# Side-chain swaps in a nanobody against a RusA family endonuclease

Target, a RusA family crossover junction endodeoxyribonuclease from Alphaproteobacteria: MSVELEFPIEFVVQGTPVSLQAKRAEALKAWRTRVREASYSGLPEGHFSTDRPVSVTLYYFPDGQMQGDVDNIVKPVLDALCRHIYFDDHQVERVWVQKFEPGRLFEFRQPSKALSEALTGPKPLLYVRLGDDPTEGLV

Starting nanobody: QLQLVESGGGLVQAGGSLRLSCTASGSTGTAGWFRQGPGKEREFVAVIIGSDGSPYYVDSVKGRFTISRDNAKNTLYLQMNSLKSEDTAVYYCAAKSTYDENTSYWGKGTRVTVSS

Predicted structure:
């Protein structure tokens, strides 16, 4: 058995992400709890947070037109993962966030198993991927 | 907020032994030891799983290191025997509290230097 994190870490969170500007603290708290609970599908049993630099990819698949701005869903997700997967937000070197609304055509080249399951799963959902290569995706 | 304080590090000859201690400010569930050698990434050493108390070790330390805990003292131990130069590292205690198993807490580390 190993408790060491294996990157990339991938998981899917069902439901509508809660915005940073949400007026109800209970909604933010519940959303962060859902993110942490979902993350265990991509984590070894007994894992501990890493001190390595990480990159974060967020693909949001709403069931209609997204309400609110896409960037406002980032901070609540990062907060949920802080001290859980990484020690401190300063370890996050890059965030990619993108929405994929229904009725638009998208193509994912060679999606992972986790992303493939997200693409065919019930919406709304948020796909989350953490990587340990800070140069990942540089052009 | 769970605080973790390691002690017991130092300089030791190859083949020697050290016992590391980690005292927690409160009750812990899953707890373990990690280490970071010079120029290396932090790596797993040993863990006690909170749900059943089972210990696990990285292969390079099996048979030489023993993890244990004293729950009454909120203290985690690492007995390190037959030390090798490659065991030279800063050793970190890590734990989750029994009340928030989603959050990892870490000590500041204790240095172990194994001289040949």
């Amino acid at each position: 058995m190993s408790v060491e994190l294996e990157f990339p870490i991938e998981f899917v969170v069902q439901g509508t992400p809660v915005s940073l500007q949400a007026k109800r603290a209970e909604a933010l708290k519940a959303w962060r709890t859902r993110v942490r609970e979902a993350s265990y599908s991509g984590l070894p049993e007994g894992h501990f947070s890493t001190d390595r630099p990480v990159s974060v990819t967020l693909y949001y698949f709403p069931d209609g037109q997204m309400q609110g701005d896409v960037d406002n869903i980032v901070k609540p997700v990062l907060d949920a993962l802080c001290r859980h997967i990484y020690f401190d937000d300063h370890q996050v070197e890059r965030v990619w966030v993108q929405k994929f609304e229904p009725g638009r055509l998208f193509e994912f080249r060679q999606p992972s198993k986790a992303l493939s399951e997200a693409l065919t799963g019930p919406k709304p959902l948020l796909y989350v991927r953490l990587g340990d290569d800070p140069t990942e995706g540089l052009v | 907020q769970l605080q973790l304080v390691e002690s017991g590090g130092g300089l030791v000859q190859a083949g020697g032994s050290l016992r590391l201690s980690c005292t927690a400010s409160g009750s812990t569930g899953t707890a373990g030891w990690f280490r970071q050698g010079p120029g290396k990434e932090r790596e797993f050493v040993a863990v006690i799983i909170g749900s059943d108390g089972s210990p696990y070790y990285v292969d390079s330390v099996k048979g030489r290191f023993t993890i244990s805990r004293d729950n009454a003292k909120n203290t985690l131990y690492l007995q390190m025997n037959s030390l090798k130069s490659e065991d030279t590292a800063v050793y970190y205690c890590a734990a989750k509290s029994t009340y928030d198993e989603n959050t990892s807490y870490w000590g500041k580390g204790t240095r172990v230097t194994v001289s040949s």

The site is mostly loops, with a helix carrying Arg36 and Tyr40 alongside. Several binder residues gather around the target's Phe48, while others meet its charged Asp51, Arg52 and Arg83. Numbering is sequential along each chain, not by an antibody scheme.

All structures and binding outcomes here come from computation, not experiment. Each mutant is built on and compared with the current lead, initially the starting nanobody.

## 1. Position 30

Q: Binder Thr30 rests against the target's Phe48. What does glutamate in place of Thr30 do?

A: Predicted binding is weaker, so threonine stays. No reliable pose emerges, but a carboxylate is plausibly a poor neighbour for a nonpolar ring.

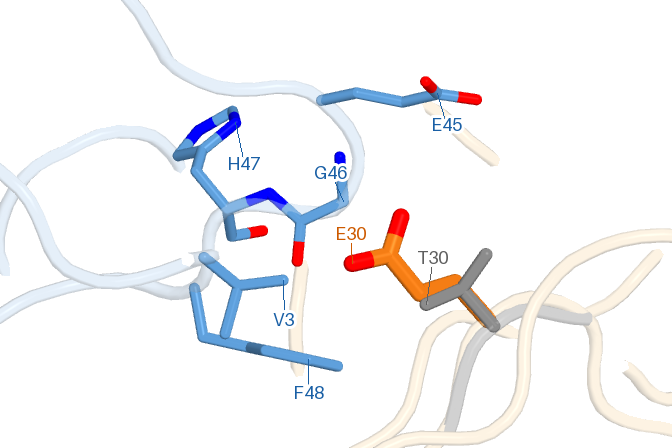
Glutamate (orange) in place of Thr30 (gray), overlaid on the lead's pose, with target Val3 and Glu45 through Phe48 in blue. Each close-up shows one of several predicted models, with close polar atoms joined by dashes; the discussion ignores those that don't recur across predictions.

## 2. Position 96

Q: Binder Lys96 hydrogen-bonds to the target's His47 backbone and lies against Phe48. What about aspartate in place of Lys96?

A: The predicted effect is strongly negative, and the swap is dropped. The binder's placement is uncertain. Aspartate probably lacks both the hydrogen-bond donor and the long carbon chain used here.

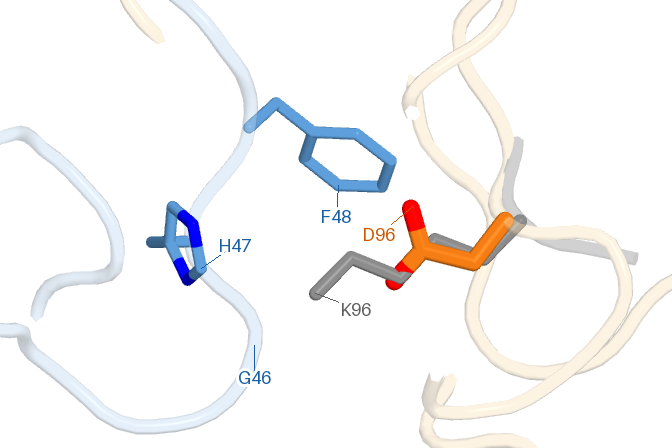
Aspartate in place of Lys96, overlaid on the lead's pose beside target Gly46, His47 and Phe48.

## 3. Positions 103 and 105

Q: Binder Thr103 packs against target Arg83, which Tyr105 only grazes. How does a mutant fare with tryptophan in place of Thr103 and aspartate in place of Tyr105?

A: It is expected to be a much weaker binder, and neither swap is kept. With no dependable pose, either the added bulk or the new charge could be responsible.

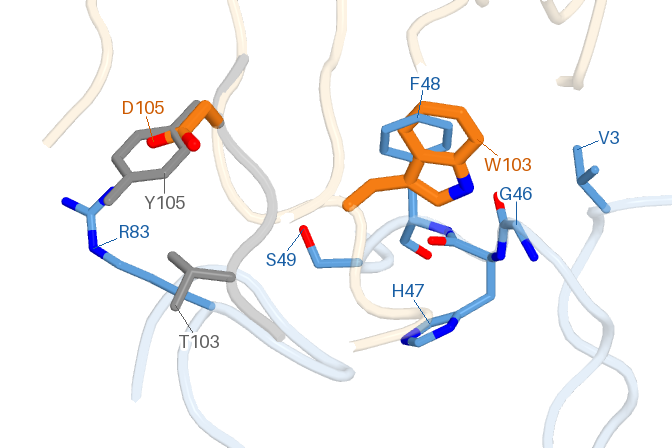
Trp103 and Asp105 overlaid on the lead's pose, with target Phe48, Ser49 and Arg83.

## 4. Positions 30 and 56

Q: Binder Thr30 contacts target Phe48, and Tyr56 contacts target Met1. What follows from serine in place of Thr30 and arginine in place of Tyr56?

A: Predicted binding is much stronger, and this mutant becomes the current lead. Ser30 only brushes Phe48, while Arg56 forms a salt bridge with target Glu45. Binder Val47 now meets Phe48, and binder Ile49 leaves Met1 for Glu45 and Gly46. The charge pair and new packing may explain the gain, though neither swap is tested alone.

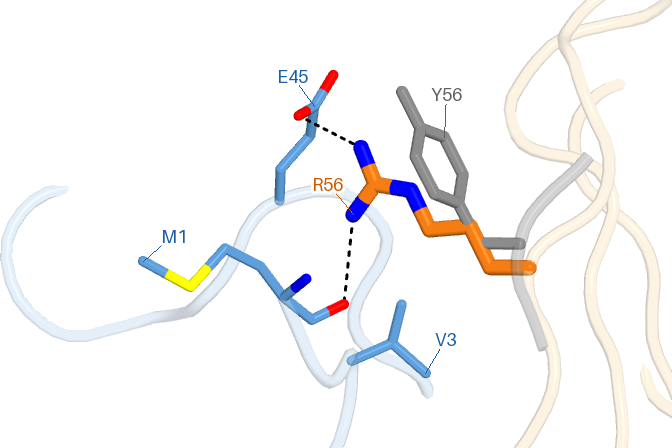
Arginine in place of Tyr56, with target Met1, Val3 and Glu45.

## 5. Position 104

Q: Binder Ser104 nestles against target Phe48 and Ser49, hydrogen-bonds to the Ser49 backbone, and pairs backbone to backbone with Arg83. What happens with tryptophan in place of Ser104?

A: A much weaker binder is expected, so serine remains. The nanobody docks differently, with Trp104 against target Phe48, Asp51 and Phe87 and its backbone bonded to that of Ser2. The indole probably cannot fit where serine sits.

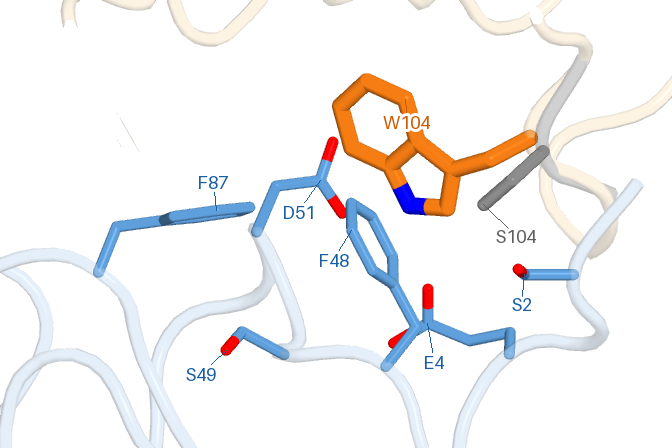
Tryptophan in place of Ser104, with the lead overlaid on the mutant's pose near target Ser2, Phe48, Asp51 and Phe87.

## 6. Position 94

Q: Binder Ala94, at the base of the CDR3 loop, touches target Phe48. What does tyrosine in place of Ala94 do?

A: The predicted effect is sharply negative, and alanine is retained. No trustworthy pose is found, perhaps because there is no room for another ring.

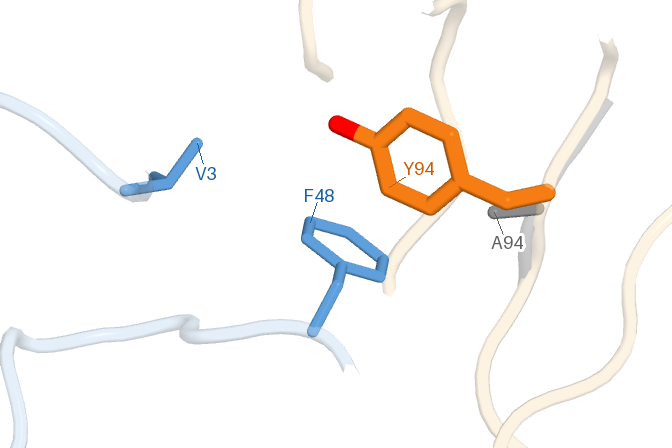
Tyrosine in place of Ala94, with target Val3 and Phe48.

## 7. Positions 96 and 101

Q: Binder Lys96 engages target His47 and Phe48, while Glu101 hardly reaches target Tyr40. What about glutamate in place of Lys96 with methionine in place of Glu101?

A: Predicted binding is far weaker, and the lead is unchanged. The pose is unresolved. Like aspartate, glutamate cannot donate lysine's hydrogen bond, though the methionine may also contribute.

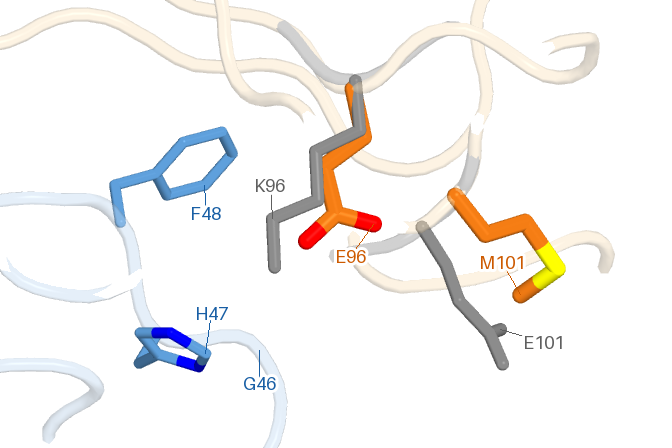
Glu96 and Met101 overlaid on the lead's pose, with target Gly46, His47 and Phe48.

## 8. Positions 30 and 94

Q: Binder Ser30 skims target Phe48, and Ala94 sits against it. What comes of asparagine in place of Ser30 and valine in place of Ala94?

A: This mutant is expected to be a far weaker binder and is set aside. It has no convincing pose. Both side chains grow, so either might crowd Phe48.

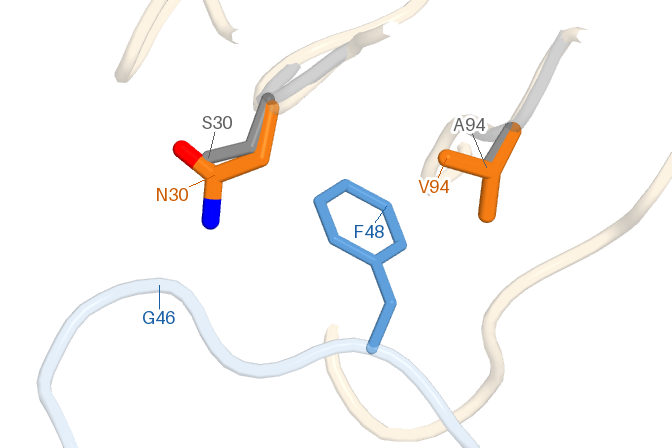
Asn30 and Val94 overlaid on the lead's pose, with target Gly46 and Phe48.

## 9. Positions 102 and 104

Q: Binder Asn102 touches target Arg36 and hydrogen-bonds to Tyr40 and, through its backbone, His84. Binder Ser104 meets target Phe48, Ser49 and Arg83. How do tyrosine in place of Asn102 and phenylalanine in place of Ser104 fare?

A: Together their predicted effect is strongly negative, so the pair is dropped. No pose is reliable, but mutant 5 suggests that a ring at 104 is too bulky.

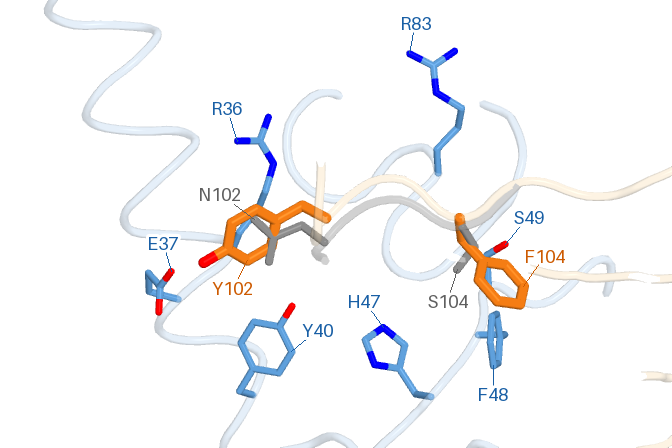
Tyr102 and Phe104 overlaid on the lead's pose, with target Arg36, Tyr40, Phe48, Ser49 and Arg83.

## 10. Position 101

Q: Binder Glu101 makes only glancing contact with target Tyr40. What does tyrosine in place of Glu101 do?

A: Predicted binding is much weaker, and glutamate stays. The mutant cannot be placed with confidence, and glutamate's sparse contacts do not explain so large a loss.

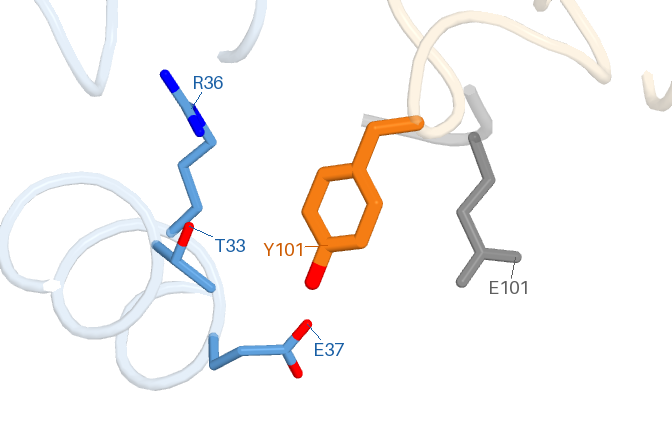
Tyrosine in place of Glu101, overlaid on the lead's pose near target Thr33, Arg36 and Glu37.

## 11. Positions 56 and 104

Q: Binder Arg56 pairs with target Glu45, and Ser104 bonds to target Ser49 and Arg83. What about phenylalanine in place of Arg56 and glutamine in place of Ser104?

A: The expected result is a much weaker binder, so the current lead stands. The docking is uncertain. Losing the salt bridge, lengthening residue 104, or both could account for the drop.

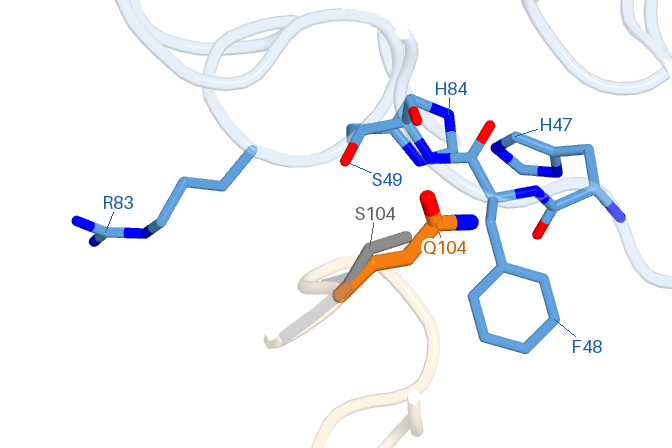
Glutamine in place of Ser104, overlaid on the lead's pose with target Phe48, Ser49, Arg83 and His84.

## 12. Position 103

Q: Binder Thr103 leans on target Arg83. What does tryptophan in place of Thr103 do alone?

A: Its predicted effect is strongly negative, and threonine is kept. No clear pose results; the indole may crowd the target. This swap could therefore suffice to explain mutant 3, although that was built on an earlier lead.

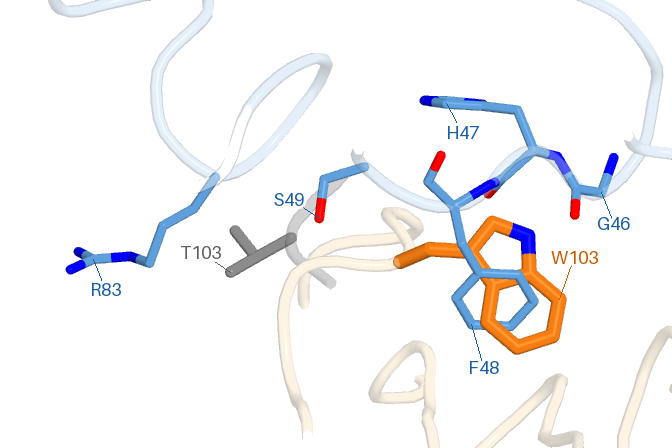
Tryptophan in place of Thr103, overlaid on the lead's pose with target Gly46 through Ser49 and Arg83.

## 13. Position 102

Q: Binder Asn102 contacts target Arg36, Tyr40 and His84. What does tyrosine in place of Asn102 do alone?

A: Predicted binding is stronger, making this the current lead. Tyr102 lies against target Arg36, Glu37, Tyr40 and His84. It trades the Tyr40 hydrogen bond for one to Glu37 and keeps the backbone bond to His84. The ring probably helps by covering more of the helix, which points to Phe104 as the liability in mutant 9.

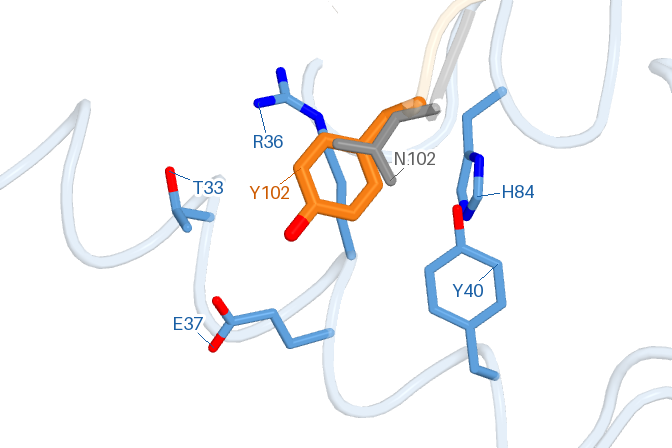
Tyrosine in place of Asn102, with target Thr33, Arg36, Glu37, Tyr40 and His84.

## 14. Position 105

Q: Binder Tyr105 lightly touches target Arg83. What happens with arginine in place of Tyr105?

A: The mutant is expected to be a far weaker binder, so tyrosine remains. Arg105 puts a positive charge near Arg83, and binder Tyr102 loses its packing against target Arg36, Glu37 and Tyr40. Repulsion may shift CDR3 away from the helix.

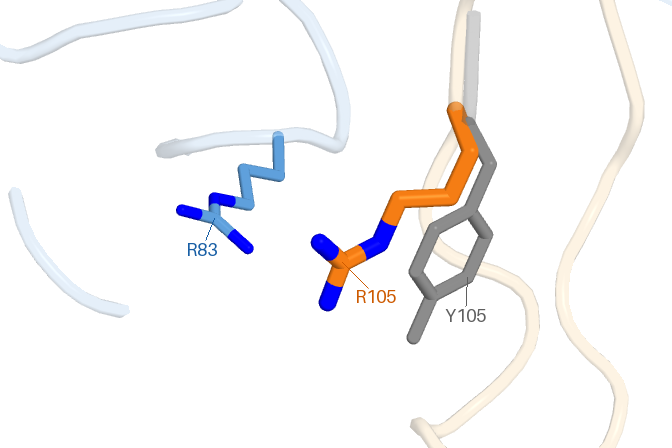
Arginine in place of Tyr105, with target Arg83.

## 15. Position 96

Q: Binder Lys96 runs along target Phe48 and bonds to the His47 backbone. What about serine in place of Lys96?

A: Predicted binding is much weaker, and lysine stays. No credible pose appears. Since neutral serine also fares poorly, the earlier losses with acids probably reflect more than negative charge: all three replacements lack lysine's reach and amino group.

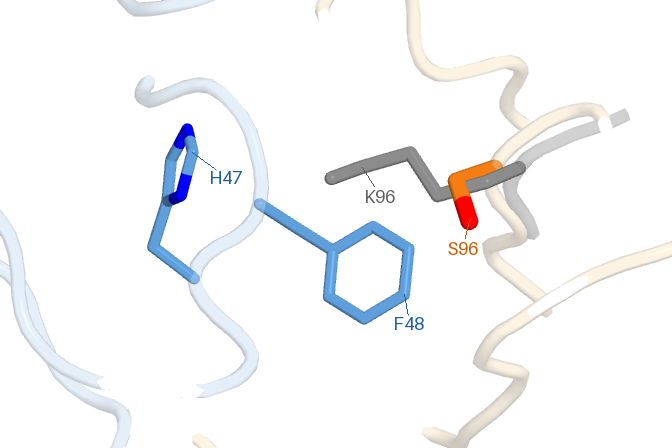
Serine in place of Lys96, overlaid on the lead's pose with target His47 and Phe48.

## What the target wants

The best design overall is mutant 13, carrying Ser30, Arg56 and Tyr102: QLQLVESGGGLVQAGGSLRLSCTASGSTGSAGWFRQGPGKEREFVAVIIGSDGSPRYVDSVKGRFTISRDNAKNTLYLQMNSLKSEDTAVYYCAAKSTYDEYTSYWGKGTRVTVSS

Its predicted binding is much stronger than the starting nanobody's, and its interface is modelled with confidence.

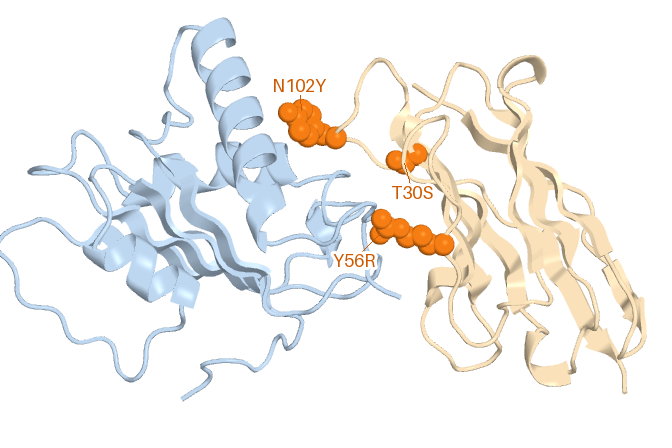
The whole final complex, with the target pale blue, the binder pale orange and side chains that differ from the start as orange spheres.

The predictions favor enclosing target Phe48 with binder Phe34, Val47, Ala94, Lys96, Ser104 and Trp106. Within this cluster they prefer small side chains at 94 and 104, and a long hydrogen-bond donor at 96.

Around it, the favored design matches charges: binder Arg56 with target Glu45, Glu41 with Arg52, and Arg42 with Asp51. The last two pairs are never varied, nor is binder Phe44, which lies on target Val3 and Glu4. At binder position 102, the predictions prefer tyrosine, whose ring covers the helix while its hydroxyl can hydrogen-bond.

They disfavor added bulk at binder positions 94, 103 and 104, glutamate at 30, a positive charge at 105 and every tested replacement of Lys96. They also favor keeping Glu101, even though it makes little direct contact.